Reworking a nanobody against a Mut7-C RNAse domain

The target is a Mut7-C RNAse domain-containing protein from Ignavibacteria, and the binder is a nanobody, a single antibody domain that grips mainly through three loops, CDR1, CDR2 and CDR3. Structures and outcomes alike are computed, not measured: each effect on binding is a call drawn from how a structure prediction model scored the interface. Residues are numbered sequentially along each chain as shown.

Target sequence: MKFAVDVMLGRVAKWLRMIGYDASYDRGITPDKLAEQANQEGRIVLTRNHEWPPPVAPQQVYVLTAHRYWEQLRQVVEHFQLDWKTNAFTRCTECNVPLNRVPLESVIERVPEKVRTLKTEFFECPQCKRVYWHGAHVANTLKRLEQWLGEQKEVSHSDFSG
Starting nanobody: QVQLQESGGGLVQAGGSLRLSCAASGSTSGIHIMGWYRQAPGKEREFVATIAANGTTYYADSVKGRFTISRDNAKNTVYLQMNSLKPEDTAVYYCAVDTEDGDDDGDDFDYWGQGTQVTVSS

Modelled complex:
């Protein structure tokens, strides 16, 4: 499942990539170009617009109604029943490409000394060459994702919030 | 490292108009989305309007058709033209800017202005 994200939803695109989904995003894209690219690539358009300008409409579209990006992310995850755990941190959030697992030795000069002693895996974006690893930032990000997307303890009926 | 300065607030009678301005200064090269939020006393901050660098806009339903957001990219300034003002539009209006730097601190916008008071009398 692939997404094409509206210019207004850049943070949603980034977080979809963070949880492992292919989400295209371009700051300068116009609605007609977004629809054209999405239709060509079989992507679901994510937008806040209820109406599309002629001449091109997206074949697949989901309109987000929430105003905060974590609620928008929740709308996407719940609507499409996305797995947000299994493939988290497997895609470059800037380049939207899969990360490569790499040995520490190949990236050792680009990681902080404190990180070099961690017993963890290292990853590299093949496009921008940014190095990633599973450290405290990843742990904090997982806690935030659980808060936003995890099961709600007080939802006994599952039909009301607030 | 972005500073925001709002102006243009004031007291106006119902049915009147105001134009708010917000100038961004400092490290402005990464600014993508600029917008306006408002907060009435005792209420939560509420979305009003946003505008992207390419001119794409979005409005809250409560202001659609009455308010117009615009921006001048060369001046890093966003405007809110508010027409047909109602007493329920009374609030402090805040300018907001998002740079999309990848910080995931939970906020929608990285930088906020100090706010400008808009008061609409009946």
């Amino acid at each position: 499942m692939k997404f094409a994200v509206d210019v207004m939803l850049g943070r949603v695109a980034k977080w979809l990539r963070m949880i492992g989904y292919d989400a295209s995003y371009d700051r300068g894209i116009t609605p007609d170009k977004l629809a054209e690219q999405a239709n060509q690539e079989g992507r679901i358009v994510l937008t806040r617009n209820h109406e599309w300008p002629p001449p091109v409409a997206p074949q697949q579209v989901y309109v987000l109604t929430a105003h905060r990006y974590w609620e928008q992310l929740r709308q996407v995850v719940e609507h499409f029943q996305l797995d947000w755990k299994t493939n988290a941190f497997t895609r470059c959030t800037e380049c939207n490409v899969p990360l490569n697992r790499v040995p520490l030795e190949s990236v050792i000069e680009r990681v902080p000394e404190k990180v070099r002693t961690l017993k963890t895996e290292f990853f590299e974006c093949p496009q921008c060459k940014r190095v990633y690893w599973h450290g405290a930032h990843v742990a904090n990000t997982l806690k935030r994702l659980e808060q936003w997307l995890g099961e709600q303890k007080e939802v006994s009926h599952s039909d009301f919030s607030g | 490292q972005v500073q925001l300065q709002e102006s243009g607030g004031g007291l106006v009678q119902a049915g009147g108009s105001l134009r708010l301005s917000c100038a961004a200064s400092g490290s402005t090269s990464g600014i993508h989305i600029m917008g306006w939020y408002r907060q009435a006393p005792g209420k939560e901050r509420e979305f009003v309007a946003t505008i992207a660098a390419n001119g794409t806009t979005y409005y809250a339903d409560s202001v659609k058709g009455r308010f117009t957001i615009s921006r001048d990219n060369a001046k890093n300034t966003v405007y809110l033209q508010m027409n047909s003002l109602k007493p329920e539009d009374t609030a402090v209006y805040y300018c907001a800017v998002d740079t999309e730097d990848g910080d995931d601190d939970g906020d929608d916008f990285d930088y906020w202005g100090q706010g400008t008071q808009v008061t609409v009398s009946s």

In the modelled complex, all three loops of the starting design meet a target surface rich in arginine. In CDR1, the binder's His32 hydrogen-bonds to the backbone of the target's Val7 and to its Tyr25, while Ile33 rests on Met8. In CDR2, Ala52 and Tyr58 also lie against Met8, and Asn54 hydrogen-bonds to the backbone of Ile29. CDR3 is strongly acidic: Asp98 and Asp110 form salt bridges with Arg11, Glu100 with Arg27, and Asp104 with Arg144. Each round below edits the best design so far.

As a result of Y58I + D105W, predicted affinity toward the target is lost, and the starting design stays in place. Tyr58, in CDR2, lies against the target's Met8 and Arg48; Asp105, in CDR3, only grazes Tyr69 and Arg144. The model no longer places the variant with confidence, so its new contacts cannot be read. One possible reason is that isoleucine lacks the aromatic ring that tyrosine sets against Arg48.

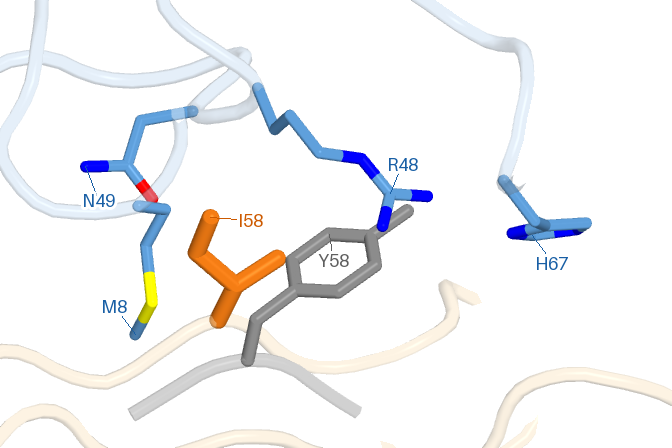
Close-up of Y58I near the target's Met8, Arg48, Asn49 and His67, with the old side chain gray, the new one orange and the target's residues blue. Here and below, any dashes link polar atoms that lie close in one sampled model; only those that persist from model to model count as bonds in the text.

The second round takes up Y58F + D105Y, whose binding is predicted to be about on par with that of the best design so far, which is kept. Phe58 still rests on the target's Arg48 but no longer on Met8. Tyr105 now lies against Arg144, while the neighboring Asp104 loses its salt bridge with that same arginine. These gains and losses may roughly cancel.

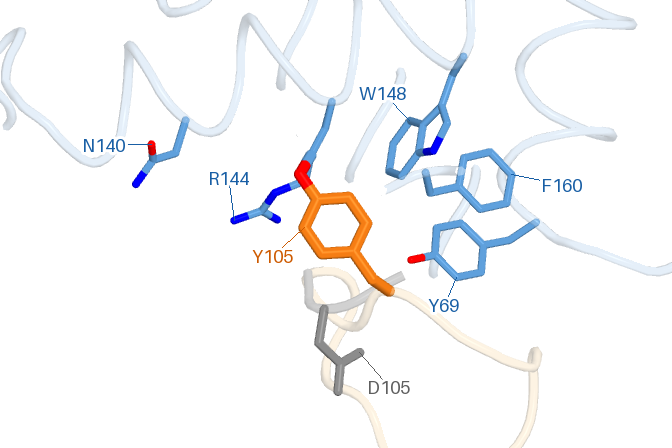
Close-up of D105Y with the target's Tyr69, Asn140, Arg144, Trp148 and Phe160.

Here is the call for Y58R + G102N: binding is predicted to be down, so the best design so far is unchanged. Gly102, in CDR3, has no lasting contact with the target, which leaves Tyr58 as the edited residue with contacts to lose. The variant has no reliable placement. Arginine at 58 would bring a positive charge toward the target's own Arg48, a likely source of repulsion.

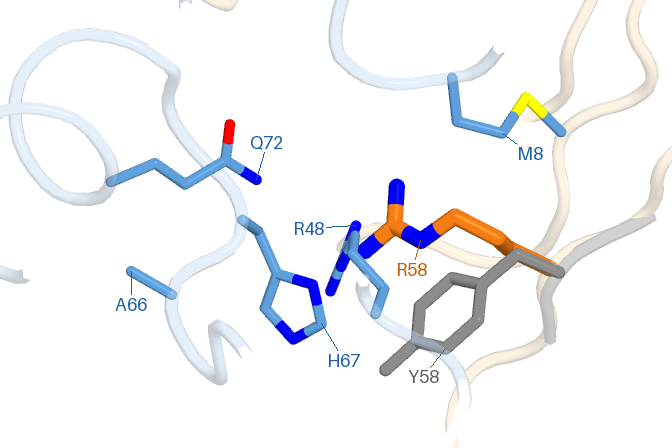
Close-up of Y58R, laid onto the earlier design's pose, with the target's Met8, Arg48, Ala66, His67 and Gln72.

Engineered into the best design so far, G30R + I51V is predicted to loosen binding to the target, and it is not carried forward. Gly30, in CDR1, sits at the edge of the target's Arg27, and Ile51, in CDR2, at the edge of Met8. Both contacts are slight, and the variant's own pose is too uncertain to read, so the contacts do not explain the loss.

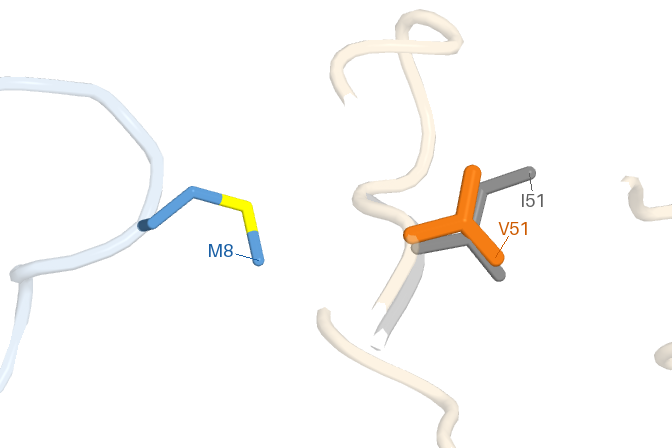
Close-up of I51V beside the target's Met8.

As a result of D98E + E100W, affinity toward the target is predicted to be gained, and this variant becomes the best design so far. Both edits fall in CDR3. Glu98 lies against the target's Arg11, though the salt bridge Asp98 made there is gone. Trp100 gives up Glu100's hydrogen bond to Tyr25 and salt bridge with Arg27, and rests on Arg27 instead. Tryptophan's broad aromatic face can pair well with arginine, which may outweigh the lost polar contacts.

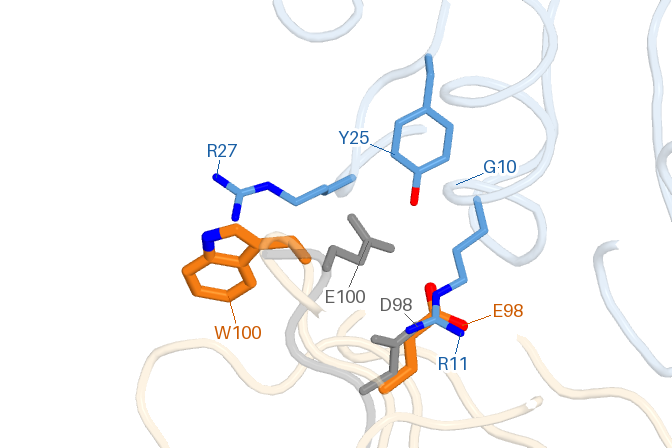
Close-up of E100W and D98E with the target's Gly10, Arg11, Tyr25 and Arg27.

The next round assesses A52L + E98N, and its predicted binding is far weaker than that of the best design so far, which stands. Ala52 lies against the target's Val7 and Met8, and Glu98 against Arg11. The model cannot settle the variant on the site. Leucine may be too bulky for the space alanine fills, and asparagine lacks glutamate's charge; the round does not separate the two.

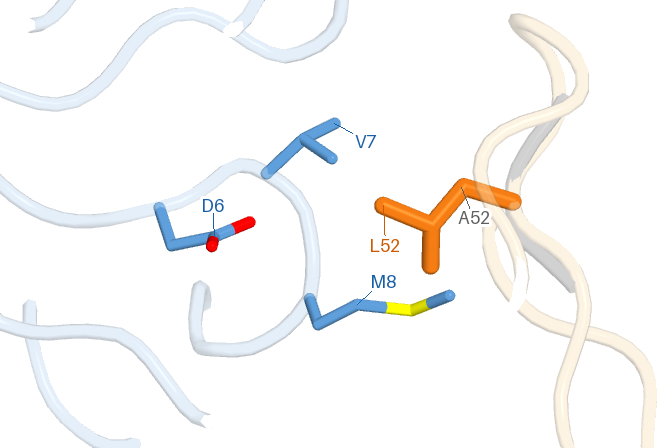
Close-up of A52L, laid onto the earlier design's pose, with the target's Asp6, Val7 and Met8.

Here is the call for G106F + D107E: predicted binding is about flat, and the best design so far is kept. Both residues are in CDR3. Gly106 lightly meets the target's Tyr69 and Trp70, while Phe106 lightly meets Arg144 instead. Asp107 has slight contacts with Arg11, Tyr69 and Trp70, and Glu107 has none that last. With so little contact at either position, there may be little to win or lose.

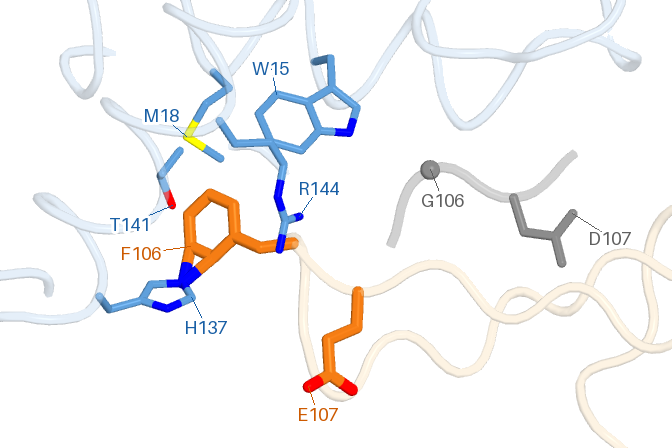
Close-up of G106F and D107E, the old binder laid onto the new pose, with the target's Trp15, Met18, His137, Thr141 and Arg144.

Engineered into the best design so far, G30S + H32L is predicted to tighten binding to the target, and it is carried forward. Leu32 gives up both of His32's hydrogen bonds, to the backbone of Val7 and to Tyr25, and lies against the target's Gly10, Tyr25 and Arg27. Ser30 only brushes Arg27. In CDR3, the backbone of Thr99 now hydrogen-bonds to Arg11, and Trp100 moves off Arg27 onto Gly10 and Lys14. Leucine's nonpolar surface may suit this spot better than histidine's polar ring.

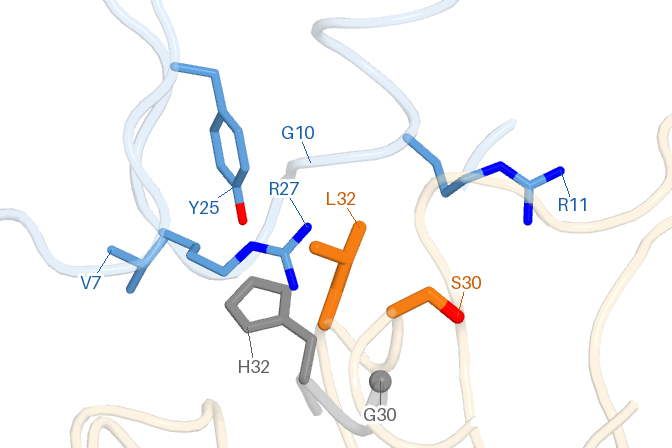
Close-up of H32L and G30S with the target's Val7, Gly10, Arg11, Tyr25 and Arg27.

As a result of W100R + G106A, much predicted affinity toward the target is lost, and the best design so far remains. Trp100 is by now a hub: it lies against the target's Gly10, Lys14, Tyr25 and Glu94, hydrogen-bonds to Glu94, and bonds to Lys14 through its backbone. Gly106 only skims Arg144. The variant's pose is not trustworthy, but arginine has no aromatic face to replace tryptophan's, which may be the main cost.

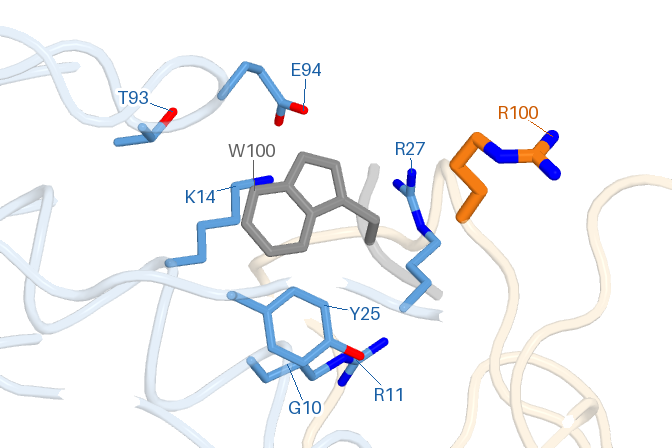
Close-up of W100R with the target's Gly10, Arg11, Lys14, Tyr25, Arg27, Thr93 and Glu94.

S30Y + W100T is assessed next, and its binding is predicted to be far weaker than that of the best design so far, which is retained. Ser30 has only a light contact with the target's Arg27, whereas Trp100 has the many contacts just described. Again no dependable pose emerges. Threonine is small and not aromatic, so it probably cannot cover the surface tryptophan does, though Tyr30 may share the blame.

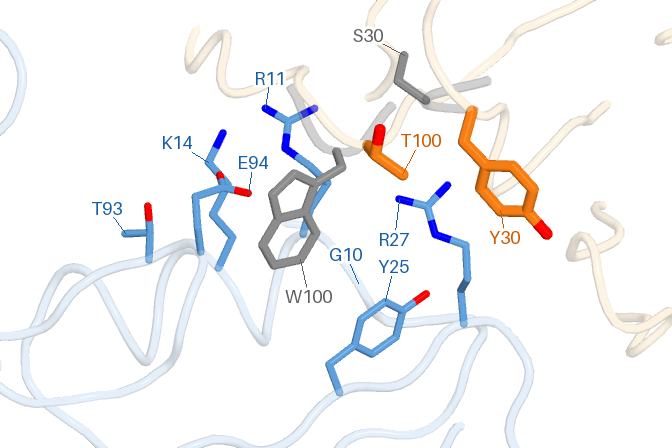
Close-up of W100T and S30Y, laid onto the earlier design's pose, with the target's Gly10, Arg11, Lys14, Tyr25, Arg27, Thr93 and Glu94.

Here is the call for L32D + G106D: binding is predicted to be down, and the variant is set aside. Asp32 hydrogen-bonds to the target's Tyr25 and still lies against Arg27, but contact with Gly10 is gone. Asp106, like Gly106, merely skims Arg144. Aspartate offers less nonpolar surface than leucine, which may cost more than the new hydrogen bond returns.

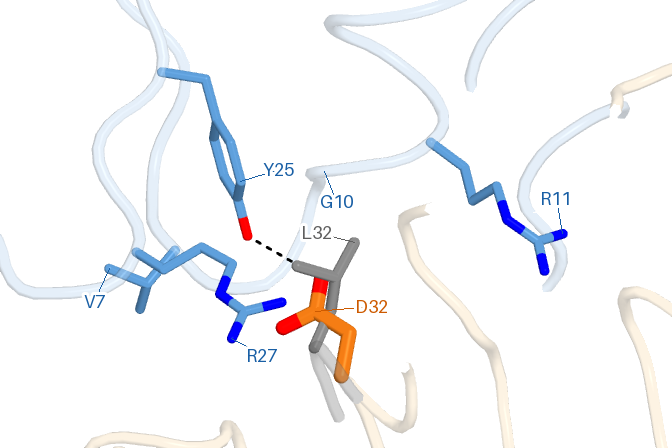
Close-up of L32D with the target's Val7, Gly10, Arg11, Tyr25 and Arg27.

Engineered into the best design so far, A53Y + Y58E is predicted to tighten binding to the target, and it becomes the new best. Both edits are in CDR2. Ala53 has no lasting contact, while Tyr53 lies against the target's Arg27. Tyr58 rests on Arg48, and Glu58 forms a salt bridge with it. Asn54 also gains contact with Gly28. An aromatic ring on one arginine and an opposite charge on another are both plausible gains.

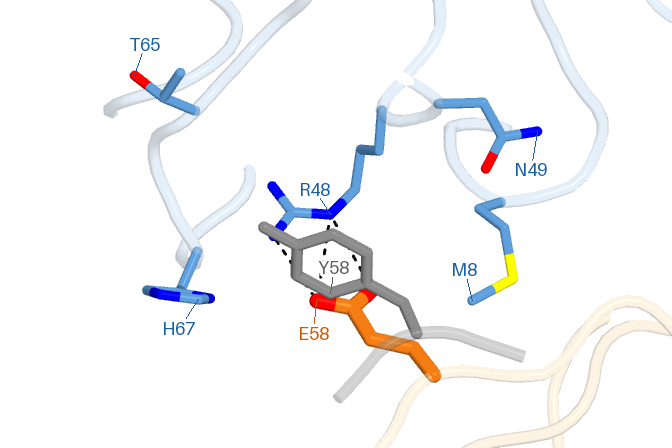
Close-up of Y58E with the target's Met8, Arg48, Asn49, Thr65 and His67.

As a result of I33E + N54D, predicted affinity toward the target drops sharply, and the best design so far holds. Ile33 lies against the target's Met8. Asn54 rests on Val7 and Gly28, and its side chain hydrogen-bonds to the backbone of Ile29. The model finds no convincing placement for the variant. Glutamate would set a charge against nonpolar Met8, a probable penalty, but the share due to N54D is unknown.

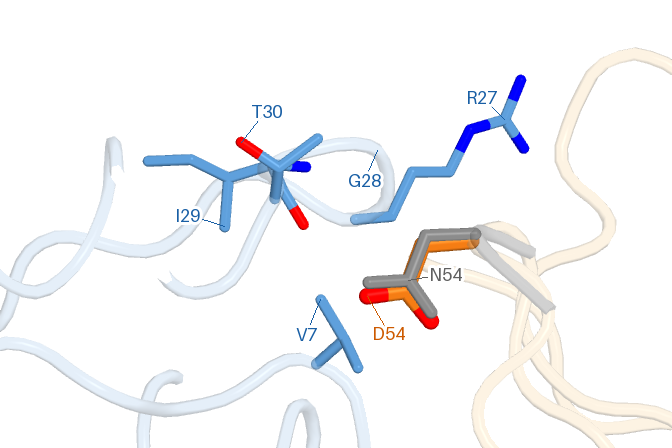
Close-up of N54D, laid onto the earlier design's pose, with the target's Val7, Arg27, Gly28, Ile29 and Thr30.

The next variant is L32F + G106A, and its binding is predicted to be far weaker than that of the best design so far, which is kept. Leu32 lies against the target's Tyr25 and Arg27; Phe32 keeps Arg27 and trades Tyr25 for Gly10. Gly106, whose backbone now hydrogen-bonds to Tyr69, gives way to an alanine with only slight contacts to Arg11 and Tyr69. The lost hydrogen bond may contribute, but these contacts do not account for so large a drop.

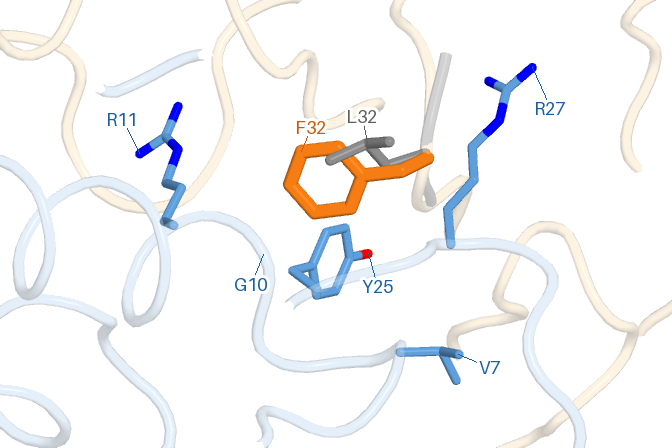
Close-up of L32F with the target's Val7, Gly10, Arg11, Tyr25 and Arg27.

Here is the call for Y53L + G106N: binding is predicted to be down, and the best design so far does not change. Leu53 still lies against the target's Arg27, but without an aromatic ring, which may weaken the contact. Asn106 loses the backbone hydrogen bond to Tyr69 and only grazes Tyr69 and Trp70. The backbone of Ile31 also loses its hydrogen bond to Arg27, and the binder's Asp101 comes close to Glu94, a like charge.

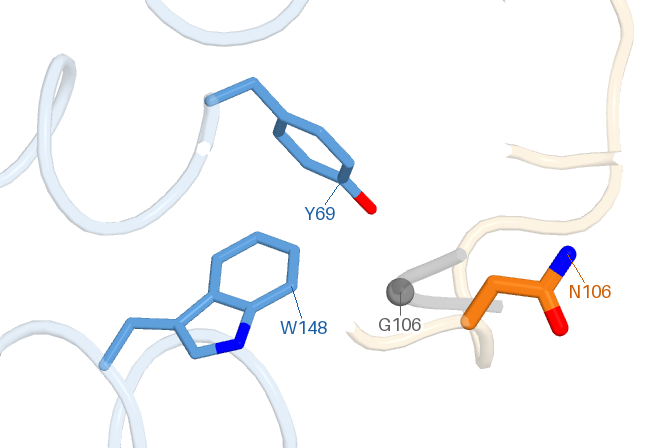
Close-up of G106N with the target's Tyr69 and Trp148.

Engineered into the best design so far, S30K + T99D is predicted to tighten binding to the target, and it is carried forward. Ser30 only brushes Arg27, whereas Lys30 forms a salt bridge with the target's Glu94. Asp99 hydrogen-bonds to Arg11 through its backbone, where Thr99 had slight contact. Asp101 again sits near Glu94, an unfavorable pairing of like charges. Lysine's charge, opposite to that of Glu94, is a likely source of the gain.

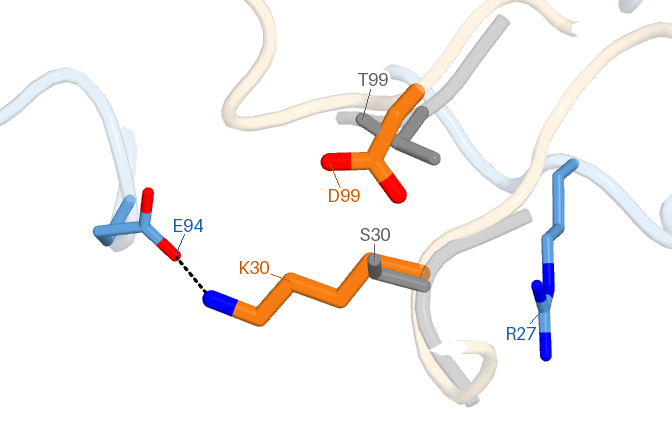
Close-up of S30K and T99D with the target's Arg27 and Glu94.

As a result of Y53Q + N54Q, predicted affinity toward the target is lost, and the variant is dropped. Gln53 stays against the target's Arg27 and adds a hydrogen bond to it. Gln54 keeps all of Asn54's contacts. Elsewhere, Thr56 gains Met8 and Trp100 gains Glu94, while Leu32 loses Gly10. This tally does not explain the loss, although glutamine, like leucine before it, lacks tyrosine's aromatic ring.

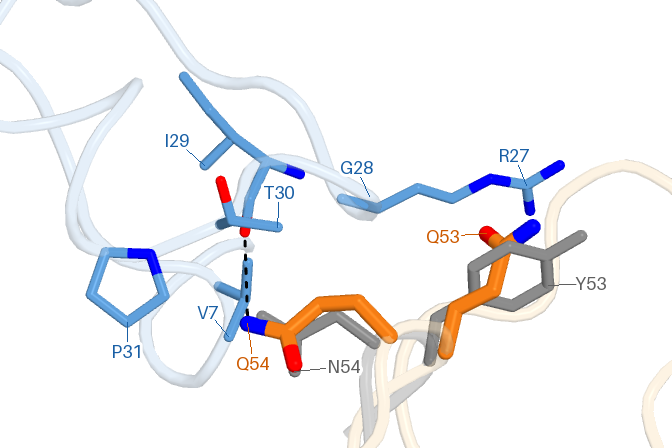
Close-up of N54Q and Y53Q with the target's Val7, Arg27, Gly28, Ile29, Thr30 and Pro31.

N54I + E98R comes next, and its binding is predicted to be far weaker than that of the best design so far, which stays. Ile54 cannot make Asn54's side-chain hydrogen bond to the backbone of Ile29, and only grazes Gly28 and Ile29. Arg98 loses Glu98's hydrogen bond to the backbone of Arg11 and puts a like charge beside that residue. The whole pose shifts: the salt bridge from Lys30 to Glu94 goes, as do the backbone hydrogen bonds from Ser29 and Ile31 to Arg27. Repulsion at Arg11 may play a part.

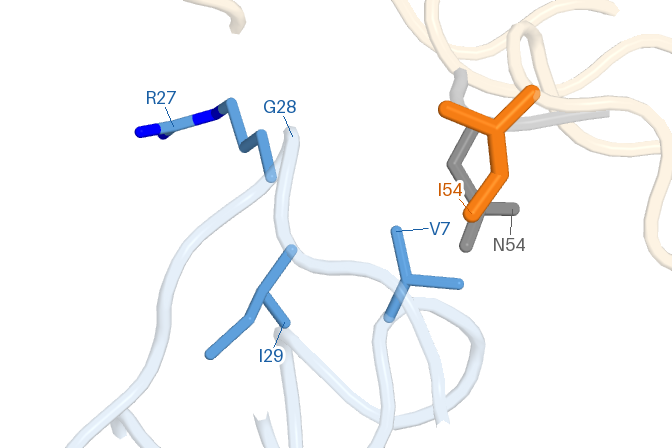
Close-up of N54I with the target's Val7, Arg27, Gly28 and Ile29.

The overall best is therefore the S30K + T99D variant, which also carries the earlier gains. Its binding is predicted to be far stronger than that of the starting design.

Final nanobody: QVQLQESGGGLVQAGGSLRLSCAASGSTSKILIMGWYRQAPGKEREFVATIAYNGTTEYADSVKGRFTISRDNAKNTVYLQMNSLKPEDTAVYYCAVEDWDGDDDGDDFDYWGQGTQVTVSS

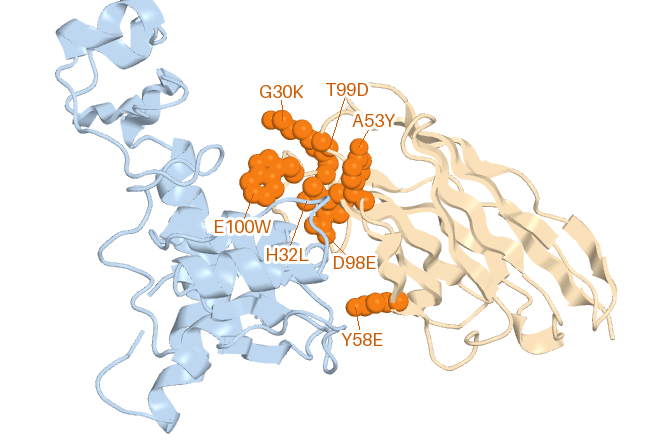
The whole final complex, with the target pale blue, the binder pale orange, and the side chains that differ from the start shown as orange spheres.

What does this target want from a binder? The predictions favor a large aromatic at 100, where tryptophan reaches Gly10, Lys14, Tyr25 and Glu94; both replacements came with steep losses. At 32 they favor leucine over aspartate or phenylalanine, and at 53 tyrosine, lying against Arg27, over leucine or glutamine. Near Met8, they favor keeping Ile33 nonpolar and residue 52 small, though each rests on one paired round.

Charge should answer charge. Glutamate suits 58, facing Arg48, and 98, beside Arg11, while lysine at 30 can reach Glu94. Arginine at 30 fared poorly in an earlier design, so a positive charge there is not a general rule. Asn54 is best left alone: aspartate, glutamine and isoleucine all came with losses. So is Gly106 once its backbone bonds to Tyr69, although phenylalanine was tolerated earlier.

The things to avoid are arginine facing Arg48 or Arg11, a charge against Met8, and the loss of the tryptophan at 100. Because edits were made in pairs, the share owed to each remains uncertain.